Side-chain substitutions in a minibinder against a mitochondrial translocase subunit

The target is a mitochondrial import inner membrane translocase subunit from Mesangiospermae.

Target sequence: MDSSLNSAELQHFISQEKEKAMVNEMVAKLTTVCWDKCITSTPGSKFSSSESTCLSNCAQRYMDMSLIIMKRFQSMQ

Starting binder sequence: SERLRRELAGRHLRELAAILSEFFLEKAREKEAAQAAAPDAGDEEREAAERQLPRDIADKFVELMQRIYAFEHELRMAN

In silico complex, binder last:
């Protein structure tokens, strides 16, 4: 009786879970870093134009850096 | 008061991270499906899609942050 999971299906599931965890970690870091950098006072009901621009630029820089790091890890394998 | 705001933001940040993570994965799968449909696509097309992904994520991030703060603002005003 083979109780072990299909190796290909298990590897695919584990790979998906690792990818979700990596993305979640990047997003959590992105939110924390960009909030601390761009939101220096309590916002009202809406972000100011400068706050929105700062958040967008910060998020884009972190996503660009995160994708470069992910590509490096993939190429090392 | 500021400490309580940071704690509430921490809960919402985890919810935002889950939503944004699903959006990221959805966009990545759309890119993989497009590449599978056109496997002879050149390096320029692949690079353009990779540049677009960070912009799509940044746009969604700002949208979600704004909605979380508008929601918190409404709750505070409602008592």
């Amino acid at each position: 009786m083979d109780s072990s999971l299909n190796s290909a299906e298990l590897q695919h599931f584990i790979s998906q879970e690792k990818e979700k965890a990596m993305v979640n970690e990047m997003v959590a870091k992105l939110t924390t870093v960009c909030w601390d950098k761009c939101i220096t006072s309590t916002p009202g009901s809406k972000f100011s134009s400068s706050e929105s621009t700062c958040l967008s630029n910060c998020a884009q820089r972190y996503m660009d850096m995160s994708l470069i790091i992910m590509k490096r890890f993939q190429s090392m394998q | 008061s500021e400490r309580l705001r940071r704690e509430l933001a921490g809960r919402h940040l985890r919810e935002l991270a889950a939503i944004l993570s699903e959006f990221f994965l959805e966009k990545a799968r759309e890119k993989e499906a497009a590449q599978a449909a056109a496997p002879d696509a050149g390096d320029e097309e692949r690079e353009a899609a990779e540049r677009q992904l960070p912009r799509d994520i940044a746009d969604k991030f700002v949208e979600l942050m704004q909605r979380i703060y508008a929601f918190e603002h409404e709750l505070r005003m409602a008592n």

All structures here, and all verdicts on whether binding rises, falls or holds, are computed rather than measured.

How is binding affected by the binder substitution Ile68Gln? Prediction: positively, and by a large margin. Ile68, on the binder's second helix, has no steady contact with the target, whereas Gln68 rests against the target's Trp35. Glutamine may suit a partly exposed site, offering carbon atoms to the ring and a polar tip to water. Binder Tyr69 also gains a hydrogen bond to the backbone of target Gly44, although binder Ala17 and Gln66 lose contacts. This variant becomes the parent sequence.

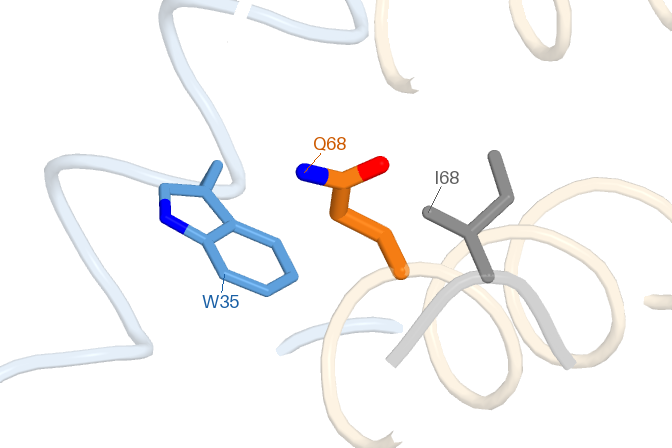
Ile68Gln beside target Trp35, with the old side chain in gray, the new one in orange and target residues in blue. The close-ups each come from a single predicted structure, whose polar contacts are dashed; the discussion ignores those that don't recur across predictions.

In which direction does Ala17Met push binding? Prediction: upward. Ala17, on the first helix, only grazes the target's Val27 and Thr31. The longer methionine settles against both and reaches target Ala28, probably burying surface that alanine leaves uncovered. Binder Gln66 also picks up hydrogen bonds to the target backbone at Ser45 and Phe47. Met17 joins the parent sequence.

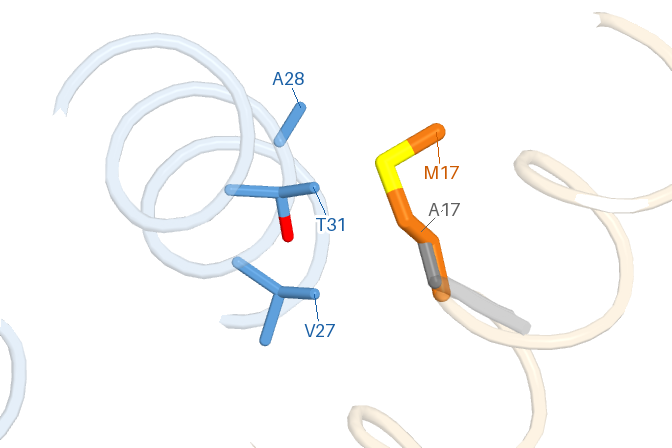
Ala17Met with target Val27, Ala28 and Thr31.

How do Leu25Gln, Gln66Trp and Tyr69Trp together look for binding? Prediction: very poor; binding deteriorates sharply. On the first helix, Gln25 keeps leucine's contact with target Val23 but loses Glu19 and Lys20. On the second, both tryptophans still touch the target's loop, but the hydrogen bonds to its backbone at Gly44, Ser45 and Phe47 disappear. That loss is a plausible cause, though no single substitution can be blamed. The parent sequence stays as it is.

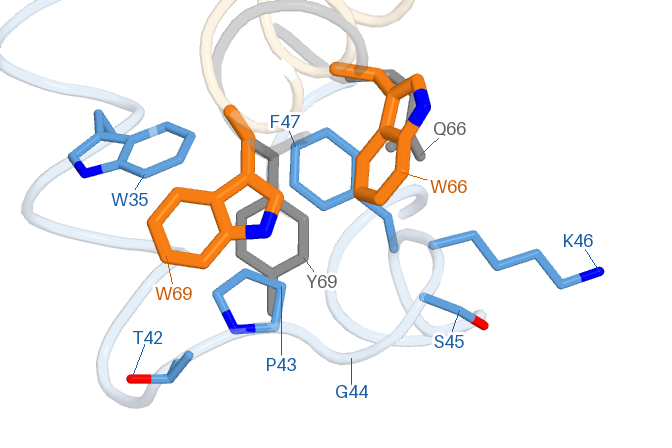
Tyr69Trp and Gln66Trp with target Trp35 and the stretch from Thr42 to Phe47.

Could Arg76Lys boost the binder's affinity for the target? Prediction: no, binding likely stays level. Near the end of the second helix, either side chain lies against the target's Thr42. Both are long and positively charged, so they appear to do the same job. Arg76 is retained.

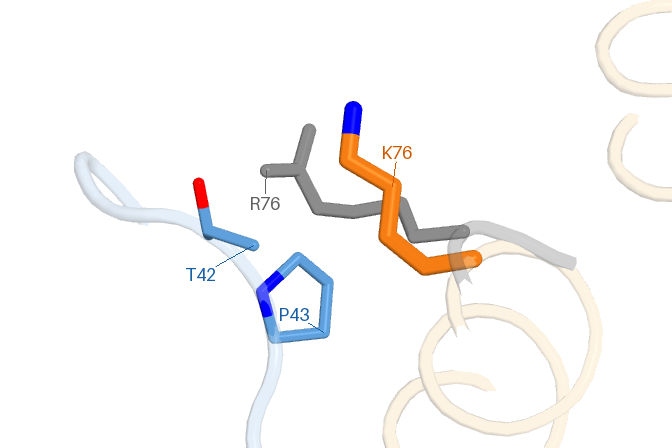
Arg76Lys near target Thr42 and Pro43.

How is binding affected by Met17Gln? Prediction: it isn't, really. Glutamine keeps the contacts with target Val27 and Thr31, loses the one with target Ala28, and adds a hydrogen bond to Thr31. Taken with the alanine comparison, this suggests that reach matters more here than a strictly hydrophobic side chain. The parent sequence keeps Met17.

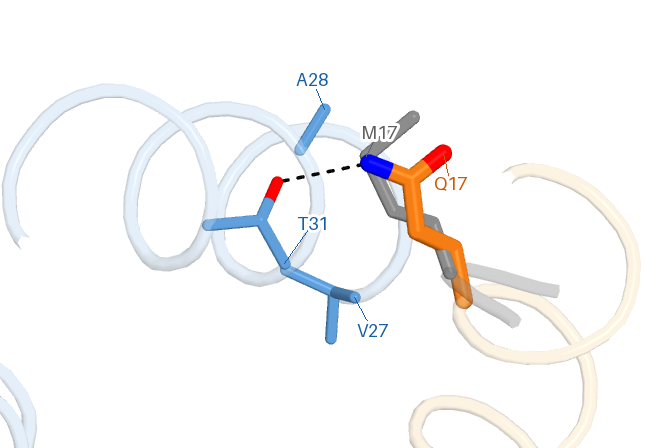
Met17Gln with target Val27, Ala28 and Thr31.

Which way does Arg76Gln push binding? Prediction: nowhere; it stays put. Arginine leans on target Thr42, while glutamine only skims Thr42 and Pro43. With lysine tolerated too, neither the charge nor the close contact seems to contribute much. The substitution is not carried forward.

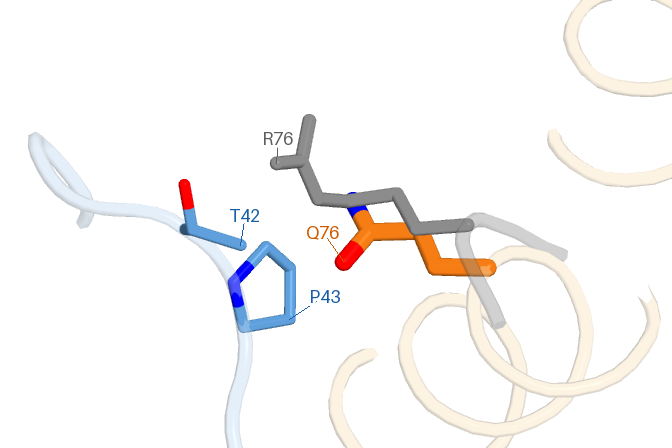
Arg76Gln near target Thr42 and Pro43.

How does Ser21Asn look for binding? Prediction: poor; binding deteriorates. Ser21, on the first helix, hydrogen-bonds to the target's Asn24. Asparagine keeps that bond and also touches target Val27, so the contacts do not explain the decline. The larger side chain may simply fit less comfortably. Ser21 stays.

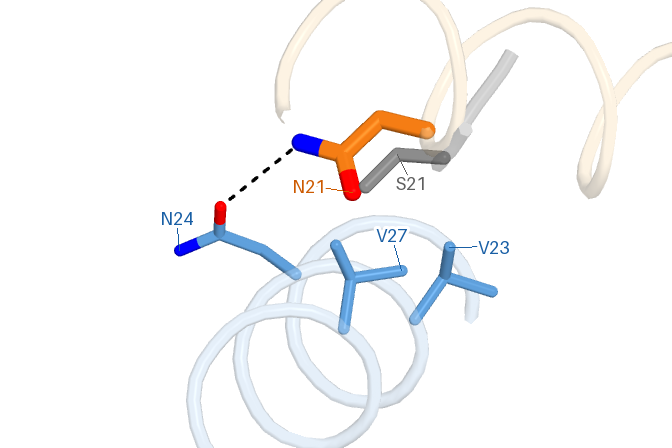
Ser21Asn with target Val23, Asn24 and Val27.

Could Ala58His strengthen the binder's hold on the target? Prediction: no, it likely reduces binding greatly. Ala58, on the second helix, sits against target Ala59 and Gln60. Histidine keeps Ala59, leaves Gln60 and hydrogen-bonds to target Ser56. Meanwhile binder Phe24 loses target Met63 and Leu67, and binder Leu53 also loses Leu67. The ring may wedge the helices apart, costing more than its hydrogen bonds return. The variant is set aside.

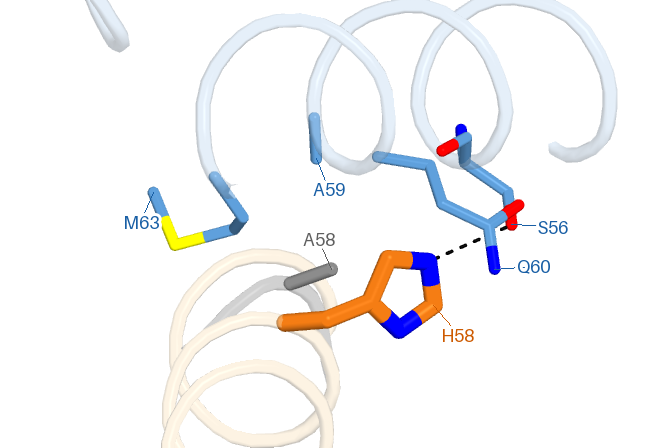
Ala58His with target Ser56, Ala59, Gln60 and Met63.

How is binding affected by Ala58Tyr? Prediction: very negatively. Tyrosine retains alanine's contacts with target Ala59 and Gln60 and adds Met63, which alone would not suggest trouble. Since histidine fares badly too, the likely reading is that this closely fitting spot has little room for a ring. Ala58 remains in the parent sequence.

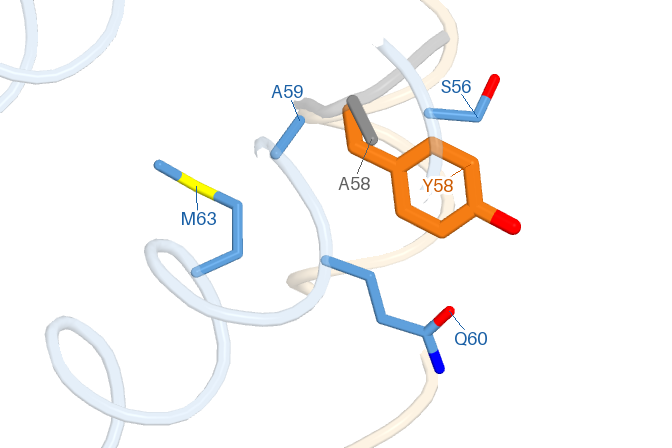
Ala58Tyr with target Ser56, Ala59, Gln60 and Met63.

In which direction do Pro54Leu, Phe61Trp and Ala70Asp together push binding? Prediction: downward. All lie on the second helix. Leu54 trades proline's contacts with target Asp64 and Leu67 for Met63. Trp61 occupies phenylalanine's site among target Leu30, Thr31, Cys34, Leu55 and Ala59, adding a hydrogen bond to Thr31, while Asp70, like alanine, hardly reaches the loop. Binder Phe24 and Leu53 both lose target Leu67. Crowding by tryptophan is one possibility, but the effects cannot be separated. None of these substitutions is kept.

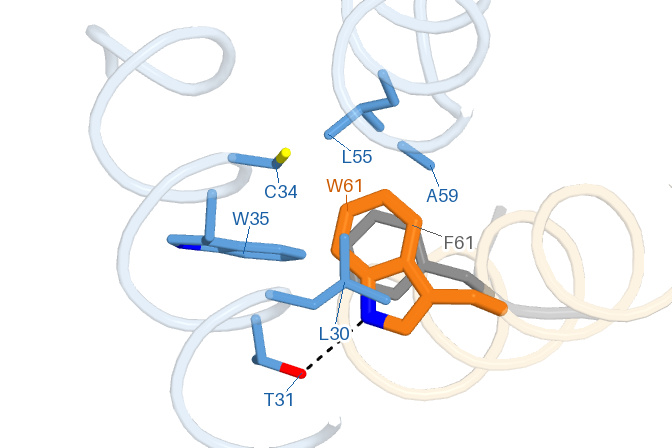
Phe61Trp among target Leu30, Thr31, Cys34, Trp35, Leu55 and Ala59.

How does the combination of Leu25Met, Pro54Asn and Tyr69Phe look for binding? Prediction: unremarkable, with binding about unchanged. Met25 holds target Lys20 and Val23 but loses Glu19. Asn54 leaves target Leu67, touches Met63 and hydrogen-bonds to Asp64. Phe69 preserves most of tyrosine's contacts with target Trp35 and the loop but, lacking a hydroxyl, loses the hydrogen bond to Gly44. The ring may matter more than that bond, unless the other substitutions compensate. The parent sequence is unchanged.

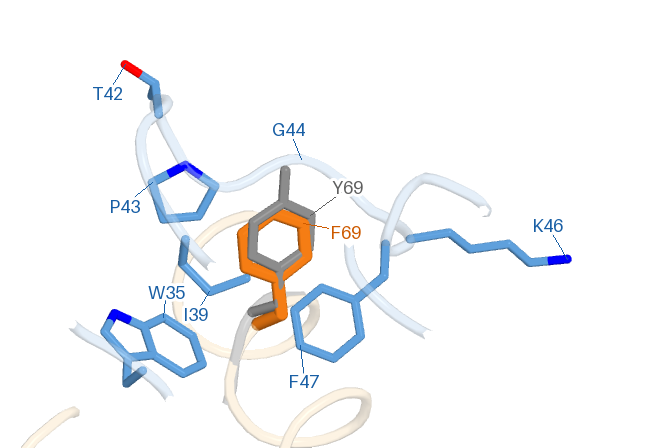
Tyr69Phe with target residues including Trp35, Ile39, Pro43, Gly44 and Phe47.

Could His73Leu boost affinity? Prediction: no, binding likely stays level. His73, late in the second helix, hydrogen-bonds to the backbone of target Pro43 and touches Gly44 and Ser45. Leucine keeps only Ser45. Binder Tyr69 gains a bond to the Pro43 backbone, although it and binder Met65 lose target Trp35, so gains and losses may roughly cancel. His73 is retained.

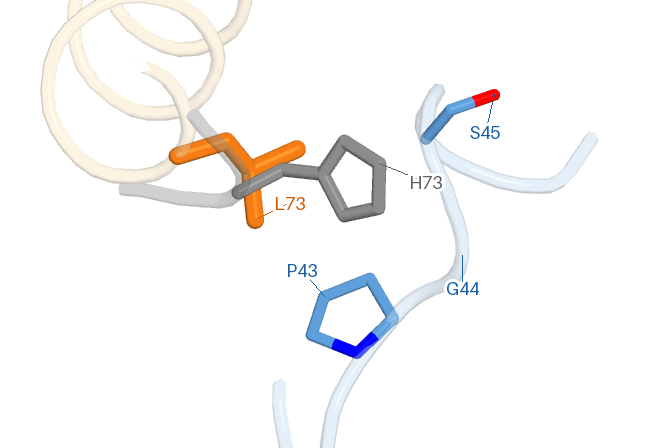
His73Leu beside target Pro43, Gly44 and Ser45.

How is binding affected by His73Asn? Prediction: hardly at all. Asparagine lies against target Pro43 and Gly44 without histidine's hydrogen bond or its contact with Ser45. Both a polar and a hydrophobic replacement are tolerated, which suggests an undemanding position at the rim. The parent sequence again keeps histidine.

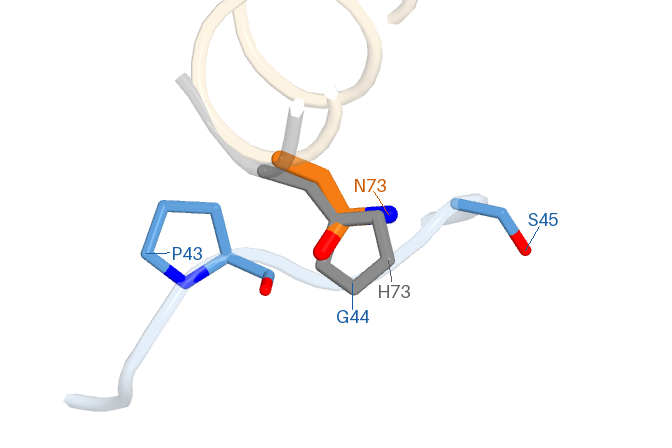
His73Asn beside target Pro43, Gly44 and Ser45.

Where does Val62Leu push binding? Prediction: neither up nor down. Val62, midway along the second helix, touches target Leu55 and Ser56. Leucine keeps Leu55 and exchanges Ser56 for Phe47, apparently an even trade for a similarly hydrophobic side chain. Val62 stays.

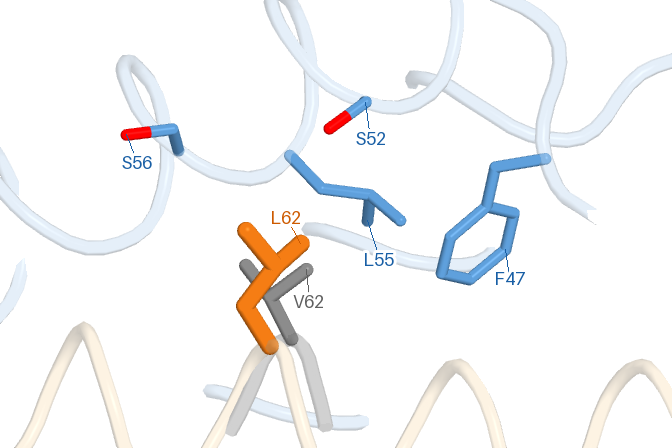
Val62Leu with target Phe47, Ser52, Leu55 and Ser56.

How do Ala28Leu, Pro54Ile and Ala70Lys together look for binding? Prediction: promising; binding improves. On the binder's first helix, Ala28 has no steady partner, but Leu28 reaches target Met70. Ile54 keeps proline's contacts with target Asp64 and Leu67 and adds Gln60 and Met63. Binder Lys70 merely brushes the loop, and binder Ala58 loses its contacts with target Ala59 and Gln60. Added hydrophobic burial could explain the gain, as could removing a proline from a helix, but no substitution is tested alone. All three enter the parent sequence.

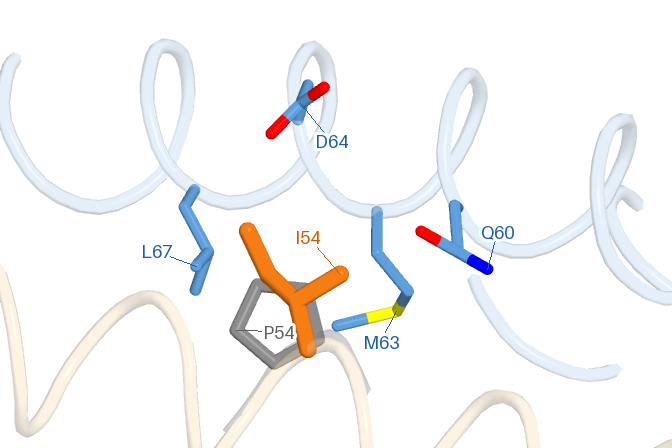
Pro54Ile with target Gln60, Met63, Asp64 and Leu67.

Could Leu53Met tighten binding? Prediction: no, binding likely stays about the same. At this second-helix position, methionine meets target Leu67 just as leucine does, as might be expected of hydrophobic side chains of similar size. Binder Leu28 gains a contact with target Glu19, to no evident benefit. Leu53 is retained.

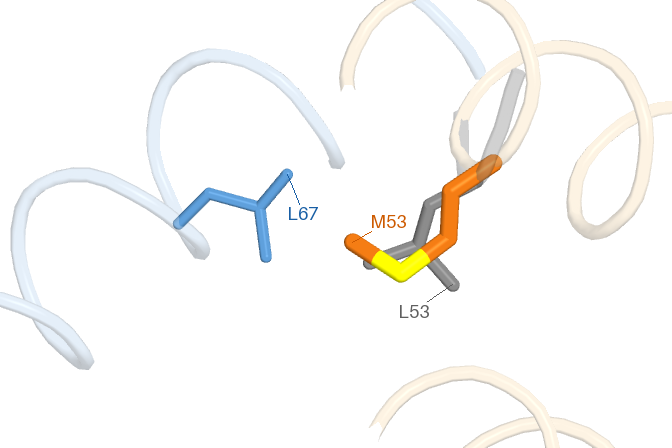
Leu53Met beside target Leu67.

The best design overall carries Ala17Met, Ala28Leu, Pro54Ile, Ile68Gln and Ala70Lys. It is predicted to bind far better than the starting sequence, and its interface is modelled with confidence.

Final binder sequence: SERLRRELAGRHLRELMAILSEFFLEKLREKEAAQAAAPDAGDEEREAAERQLIRDIADKFVELMQRQYKFEHELRMAN

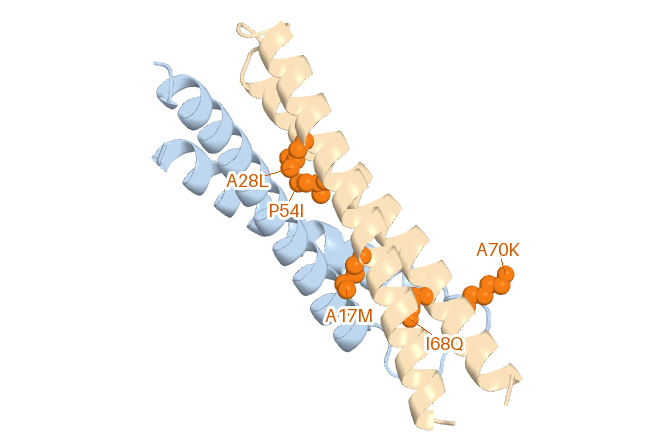
The whole final complex, with the target in pale blue, the binder in pale orange and side chains that differ from the start as orange spheres.

Against this target, the predictions favor a binder that covers the helices with well-fitted, mostly hydrophobic side chains. Binder Phe61 sits among target Leu30, Cys34 and Leu55, while binder Phe24, Leu53 and Ile57 cover the patch around target Met63 and Leu67. Binder position 17 does well with methionine or glutamine, long enough to reach target Val27 and Thr31, and binder Leu28 and Ile54 are favored as a set with Lys70. Around target Trp35 and the following loop, the favored arrangement is glutamine at binder position 68, a glutamine at 66 that bonds to the loop backbone, and tyrosine, or possibly phenylalanine, at 69.

Binder positions 53 and 62 tolerate the conservative hydrophobic swaps tried, and 73 and 76 accept more varied chemistry. The predictions disfavor rings in place of Ala58, asparagine in place of Ser21, and the combinations that include tryptophan at 61 or at 66 and 69. They favor extra reach where a side chain falls short of the target, and keeping positions 21 and 58 small.